# Designing a nanobody against a Flavobacterium PrcB family protein

A helix-borne tyrosine, with its broad ring and polar tip, distinguishes this site on a protease complex subunit of the PrcB family from Flavobacterium sp. The binder is a nanobody, numbered sequentially along its chain, as is the target. All structures and binding outcomes here are computed, not measured.

Target sequence: MKLSLIIFHFSFVFLLGCKSELTAHKPNVETKTAPIEESYKVIYKSQMSSKKTKEHQIITSNEELSNLVSEMNIDAKDYTIFLNIDFKKYNLLAYYLGEKPTGGYDVVLNEVKETKDQMIFSFQETVPTIDELTTSASTSPCIFVQVLKNKKIVLQY

Starting nanobody: QVQLVESGGGLVQAGGSLRLSCAASGRAFGILTMAWFRQAPGKEREFVAAVGVSGSTNYADSVKGRFTISRDNAKNTVFLQMNSLKPEDTAVYYCAAGFNFNRARPEKYYAYWGQGTQVTVSS

Predicted structure:
């Protein structure tokens, strides 16, 4: 259900005719994506990383990516995410919560600050509520962020 | 998108040799684990061999010492050298690609598959 993106359905037209007027309307339509490079983008999340402790990695090349993905259990539907990373333009920030005793733990991007020279990321762990009790299978949540190479990546804990 | 095309299959007498090739298309060959699986008539598809990006290998016990998997990253090609062939090696051989070398044996960890090439070993 996509109501948040609108081409305003109607343009308001003045009889004056000599001045163009932007219409008040609700955008409600899928629009063509402009070619705008985002400074960062979350591209992958998983409950099943290989990391036992909280840590991060900054991946800058296909060689480094190949080492990372060889240790992961990536579903086939997600392969194109990794195949399409252009390391001429981007780095990959991988953040790991470490091993958790159950499901229901999550990692979210909390805040991104941009200075002249840095992109500063903070992540937040969420814990399961009592209503989210799951099986006792271990998990290891992770979140991967694609980041433009124009500034240094810094983590804030 | 990765496309995989096998070649080099055929008929060979027991004790003979064949070399299978798998040509891969797509830009990301260098981050994929490559593998061979095979399926004999009436049987489930089974793991044969895998080679990781670093050149590490994994072989099914039934082919260890007789088969050699290798890769040429400059040519985006994977090979399976099969020596001392036996009638029980008769199967359709499939090339496969996935990310996880540490889980190289189960077929569910491979996202891309070729159409297969027939190998027939006669006595």
């Amino acid at each position: 259900m996509k109501l948040s993106l609108i081409i305003f359905h109607f343009s308001f037209v003045f009889l004056l005719g000599c001045k163009s007027e932007l219409t008040a309307h609700k955008p409600n339509v899928e629009t063509k994506t402009a070619p705008i490079e985002e400074s960062y983008k979350v591209i992958y999340k998983s409950q099943m990383s290989s990391k036992k402790t909280k840590e991060h990695q900054i991946i800058t090349s296909n060689e480094e990516l190949s080492n990372l993905v060889s240790e992961m259990n990536i579903d086939a539907k997600d392969y194109t995410i990794f195949l399409n990373i252009d390391f001429k333009k981007y780095n990959l920030l991988a953040y790991y919560l470490g091993e958790k005793p159950t499901g229901g733990y999550d990692v979210v991007l909390n805040e991104v600050k941009e200075t002249k020279d840095q992109m500063i990321f903070s992540f937040q762990e969420t814990v399961p509520t009592i209503d989210e009790l799951t099986t006792s299978a271990s998990t290891s949540p992770c979140i991967f962020v694609q980041v433009l190479k124009n500034k240094k990546i810094v983590l804030q804990y | 998108q990765v496309q995989l095309v096998e070649s080099g299959g055929g008929l060979v007498q027991a004790g003979g040799s064949l070399r299978l090739s798998c040509a891969a298309s797509g830009r990301a060959f260098g981050i994929l684990t490559m593998a061979w699986f095979r399926q004999a008539p009436g049987k489930e598809r089974e793991f044969v061999a895998a080679v990781g990006v670093s050149g590490s290998t994994n072989y099914a016990d039934s082919v260890k010492g007789r088969f050699t998997i290798s890769r040429d990253n400059a040519k985006n090609t994977v090979f399976l050298q099969m020596n001392s062939l036996k009638p029980e090696d008769t199967a359709v051989y499939y090339c496969a690609a996935g990310f996880n070398f540490n889980r190289a044996r189960p077929e569910k960890y491979y996202a891309y598959w070729g159409q297969g090439t027939q190998v027939t070993v006669s006595s």

That tyrosine is the target's Y79, which shares the site with helical V69, F82 and L83 and a loop running from M72 to D75. The nanobody approaches mainly through its CDR1 and CDR3 loops. Each round makes replacements in the incumbent, the best design so far, and is judged against it.

## G30→L + L32→N + T33→A

What comes of changing CDR1, where G30 grazes target S66 and neither L32 nor T33 makes lasting contact?

Computed binding goes up, and this becomes the incumbent. The pose shifts: L30 nestles against target L65, S66, V69, F82 and L83, N32 meets target S70, and A33 stays clear. Binder F29 gains target N62 and L83, while A28 and I31 lose contacts. Leucine covering a hydrophobic patch is a plausible cause, though not an isolated one.

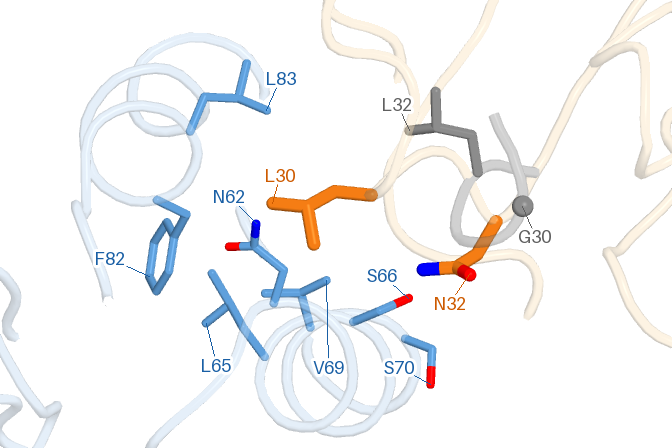
G30→L and L32→N near target L65, V69, S70 and L83, with old side chains gray, new ones orange and target residues blue. Throughout, dashed lines are the polar contacts of just the one model drawn; the text goes by what most predictions agree on, which may be fewer bonds.

## F29→L + F99→T

Can smaller residues stand in for F29, against target N62 and L83, and CDR3's F99, which contacts target V69, I74, Y79 and F82?

The pair is predicted to be very harmful and is dropped. No reliable docking emerges, perhaps because neither replacement covers as much nonpolar surface as a ring.

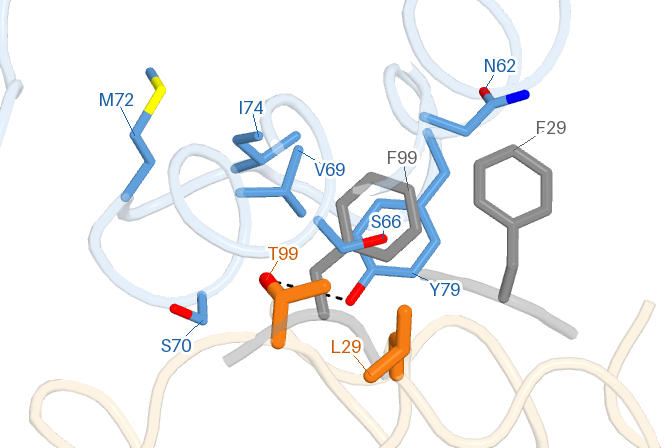
F29→L and F99→T near target N62, V69, I74 and Y79.

## L30→G + N100→G

What if glycine replaces both L30, on the hydrophobic patch, and N100, which hydrogen-bonds to the backbone of target S70 and M72?

Computed binding goes down sharply, so the incumbent stays. The variant's placement is uncertain. Glycine offers neither side chain's interactions and may also loosen both loops.

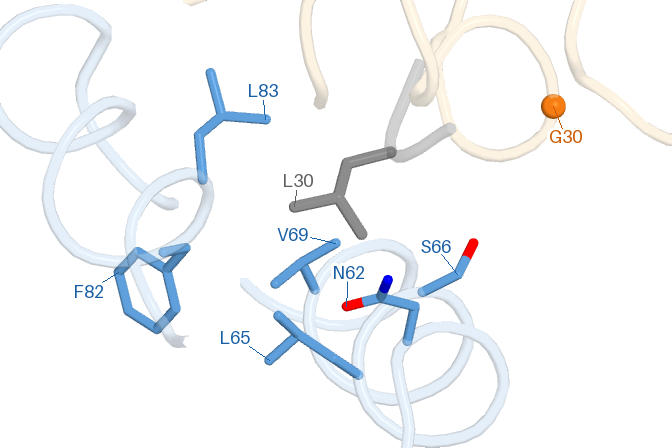
L30→G, overlaid on the earlier pose, near target L65, V69, F82 and L83.

## F29→L + Y112→V

How does leucine at F29 fare when CDR3's Y112, which leans on target Y79 and L83, also becomes valine?

This variant is expected to be a much weaker binder and is set aside. It has no dependable orientation. Both lost rings touched target L83, which shorter side chains may cover poorly.

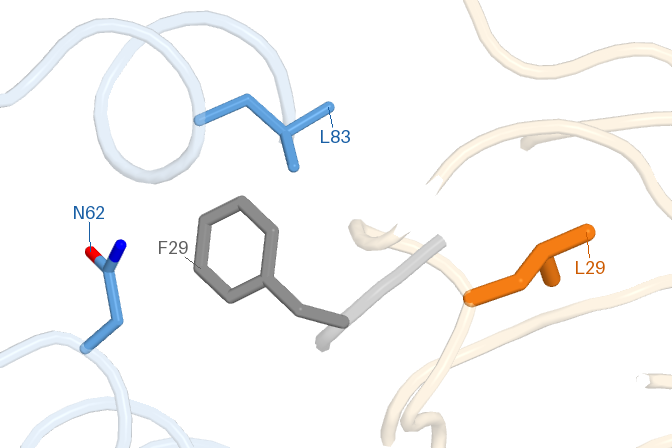
F29→L, overlaid on the earlier pose, near target N62 and L83.

## N32→D + F99→L + R103→T

What happens on replacing N32 beside target S70, F99 beside target Y79, and R103, which only brushes target N73?

The combination is computed to be unfavorable and is not kept. Its binding geometry is unresolved. Leucine preserves hydrophobicity but not a flat ring, which may matter, although two charge changes confound the reading.

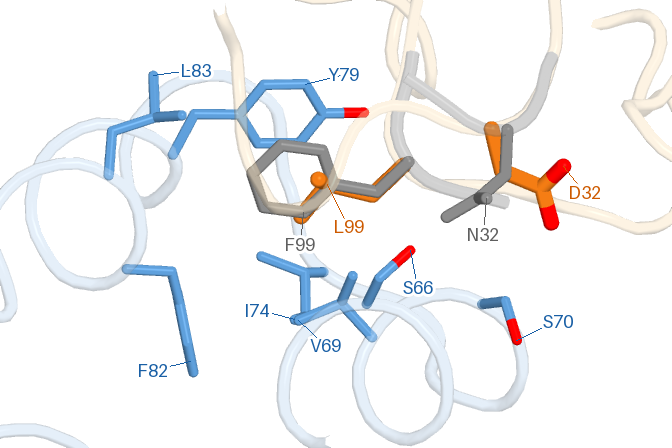
F99→L and N32→D, overlaid on the earlier pose, near target V69, S70 and Y79.

## F99→R + Y109→I

And if F99 changes along with Y109, which lies along target N73, I74 and D75 and makes a backbone hydrogen bond to target Y79?

These replacements are predicted to diminish binding greatly and are discarded. No convincing complex results. Arginine would put charge among nonpolar side chains, and isoleucine may fit the loop less well than a ring.

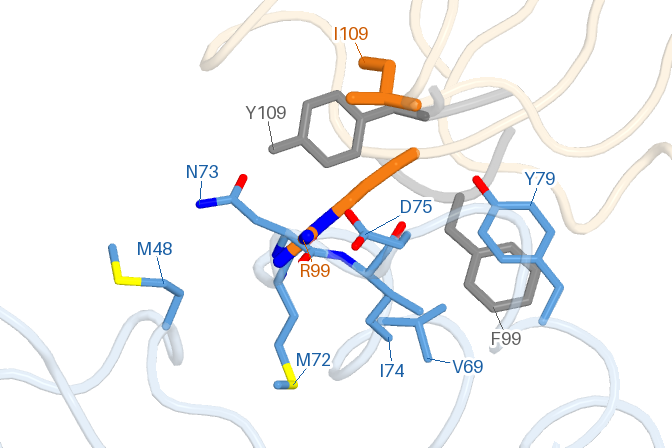
F99→R and Y109→I, overlaid on the earlier pose, near target V69, I74, D75 and Y79.

## N32→L + P106→G

What follows from restoring leucine at N32, next to target S70, and putting glycine at P106, which has no stable contact?

The pair is predicted to be harmless but no real gain, so the incumbent stands. In a shifted pose, L32 reaches target Y79 and L83, binder I31 gains target N62 and L65, and F29 loses its contacts. G106 stays clear. The gains and losses may simply cancel.

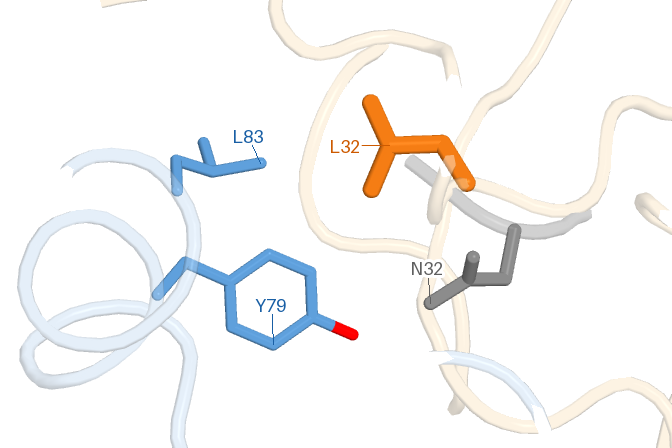
N32→L near target Y79 and L83, with the old binder overlaid on the new pose.

## Y109→F + A111→G

What does trimming do to Y109, along the target loop, and A111, against target A76 and Y79?

Computed binding goes up, and both replacements are carried forward. F109 retains the tyrosine's contacts, while G111 only skims target A76 and Y79. The hydroxyl seems dispensable, but the contacts do not explain the gain.

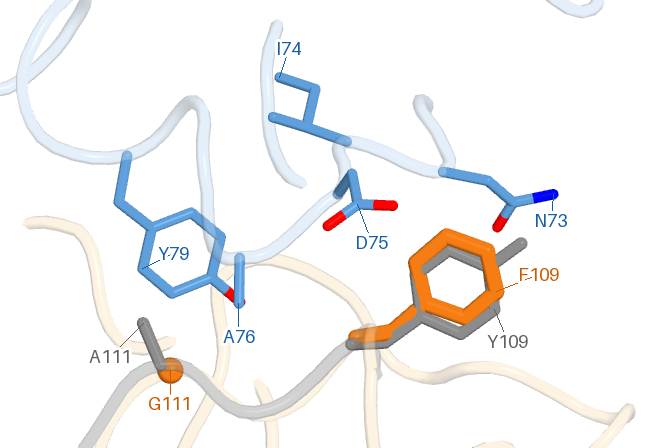
Y109→F and A111→G near target N73, I74, D75, A76 and Y79.

## N32→H + N100→D

How do things change when N32, touching target S70, and N100, hydrogen-bonded to the backbone of target M72, are both replaced?

The result is computed to be strongly unfavorable, leaving the incumbent in place. No trustworthy arrangement appears. Aspartate cannot donate a hydrogen bond as asparagine does, a possible cause, though histidine's bulk could also contribute.

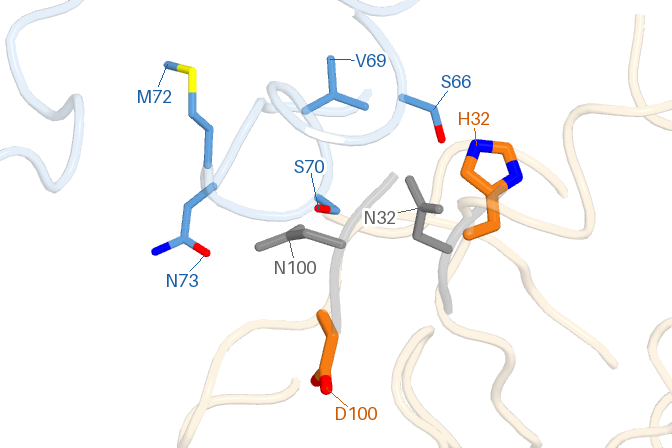
N100→D and N32→H, overlaid on the earlier pose, near target S66, S70 and M72.

## F101→P + R103→K

Do CDR3's F101 and R103 matter, given that neither now holds a persistent contact?

Replacing them is predicted to boost binding, giving a new incumbent. P101 rests against target S70, and K103 hydrogen-bonds to target N73. Binder Y112 regains target L83, while F109 loses target D75. Either new side chain could help, and proline may also stiffen the loop.

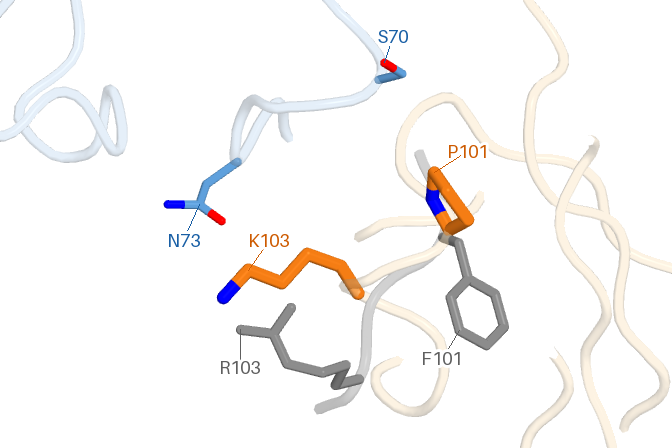
F101→P and R103→K near target S70 and N73, with the old binder overlaid on the new pose.

## F99→S + F109→Y

What if F99, among the target's hydrophobic residues, becomes serine while F109, beside target N73 and I74, reverts to tyrosine?

Computed binding falls steeply, and the variant is abandoned. It cannot be placed with confidence. Earlier incumbents accommodated Y109, so suspicion falls mainly on the small, polar S99.

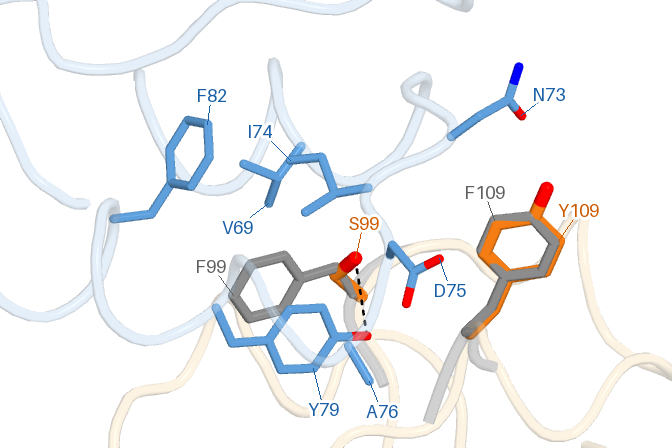
F99→S and F109→Y near target V69, I74, Y79 and F82.

## R27→K

How does lysine compare with CDR1's R27, which touches target L83 and hydrogen-bonds to its backbone?

This lone replacement is predicted to be helpful and joins the incumbent. K27 keeps the positive charge but only glances off target L83 and N84. The gain belongs to this replacement, yet its reduced contacts offer no explanation.

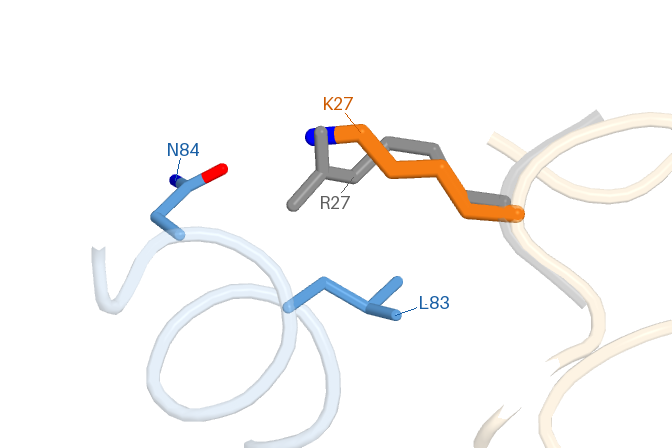
R27→K near target L83 and N84.

## G98→R + F99→V + K103→L

What comes of replacing G98, which grazes target Y79, its neighbor F99, and K103, hydrogen-bonded to target N73?

The variant is expected to be a far weaker binder and goes no further. Its docking is indeterminate. Crowding by arginine, a lost ring and a lost hydrogen bond could each contribute.

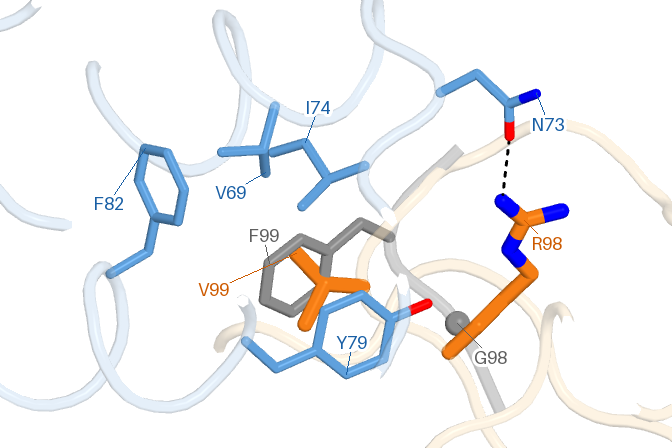
F99→V and G98→R near target V69, I74, Y79 and F82.

## F29→Y + F99→H

Can other rings serve for F99 and for F29, which touches target N62 and L83 and makes a backbone hydrogen bond to target S66?

The pair is predicted to be very harmful, so both phenylalanines remain. No settled pose is found. Both new rings are more polar, suggesting that aromaticity alone is insufficient in at least one position.

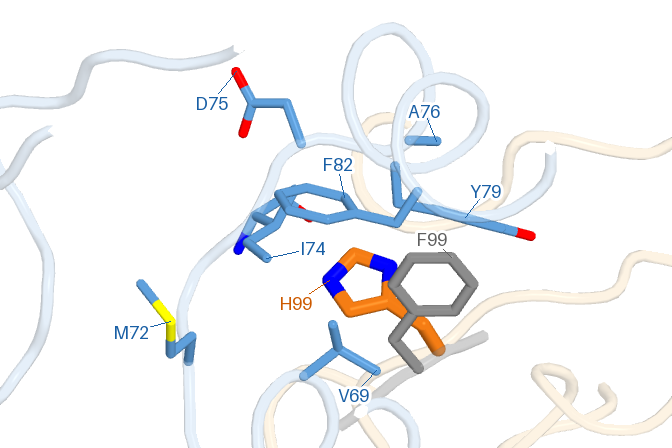
F99→H near target V69, I74, Y79 and F82.

## G98→T + F109→T

What does threonine do in place of G98, at the edge of target Y79, and F109, along the target loop?

Computed binding goes down markedly, and neither is kept. T98 hydrogen-bonds to target Y79, but T109 gives up the loop and scarcely reaches that tyrosine. Binder F99 gains target L83 while losing I74 and F82. The new hydrogen bond apparently cannot offset the lost packing.

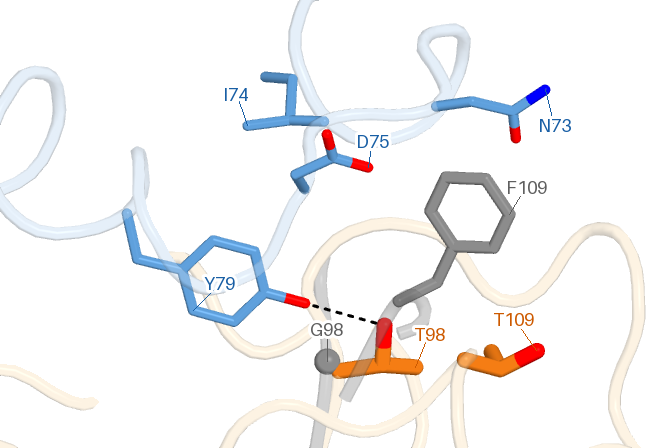
G98→T and F109→T near target N73, I74, D75 and Y79.

## N102→K + K108→R

What happens on replacing N102, which has no lasting contact, and K108, which forms a salt bridge with target D75 and a backbone hydrogen bond with target A76?

The pair is computed to be favorable and becomes the incumbent. R108 keeps the backbone bond but not the salt bridge, and K102 stays clear of the target. These contacts leave the improvement unexplained.

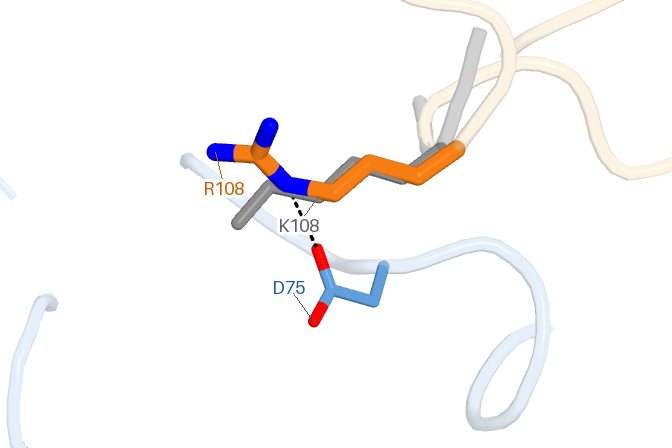
K108→R near target D75.

## What does this target want from a binder?

The best design overall is that last incumbent, which has a confidently modelled interface and is expected to be a much stronger binder than the start. It carries R27→K + G30→L + L32→N + T33→A + F101→P + N102→K + R103→K + K108→R + Y109→F + A111→G.

Final nanobody: QVQLVESGGGLVQAGGSLRLSCAASGKAFLINAMAWFRQAPGKEREFVAAVGVSGSTNYADSVKGRFTISRDNAKNTVFLQMNSLKPEDTAVYYCAAGFNPKKARPERFYGYWGQGTQVTVSS

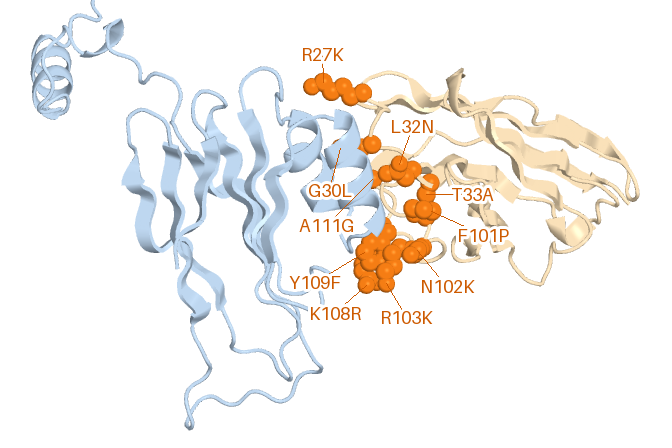
The final complex, with the target pale blue, the binder pale orange and side chains that differ from the start as orange spheres.

The predictions favor a hydrophobic center: binder F99 against target V69, I74, Y79 and F82, with L30 covering the adjoining patch and F29 beside target N62 and L83. They also favor rings at binder 109, along the target loop, and 112, against target Y79.

Around that center, they favor polar partners: binder N100 for the backbone of target M72, K103 for target N73, and N32 for target S66, although a variant with leucine at 32 does about as well. Binder P101 adds contact with target S70, and a salt bridge to target D75 appears optional.

The predictions argue against shrinking the rings, adding polarity at binder 29 or 99, or giving up the amide at 100. Every variant that replaces F99 fares worse, but each also changes something else, so these cautions rest on recurring patterns and not on isolated tests.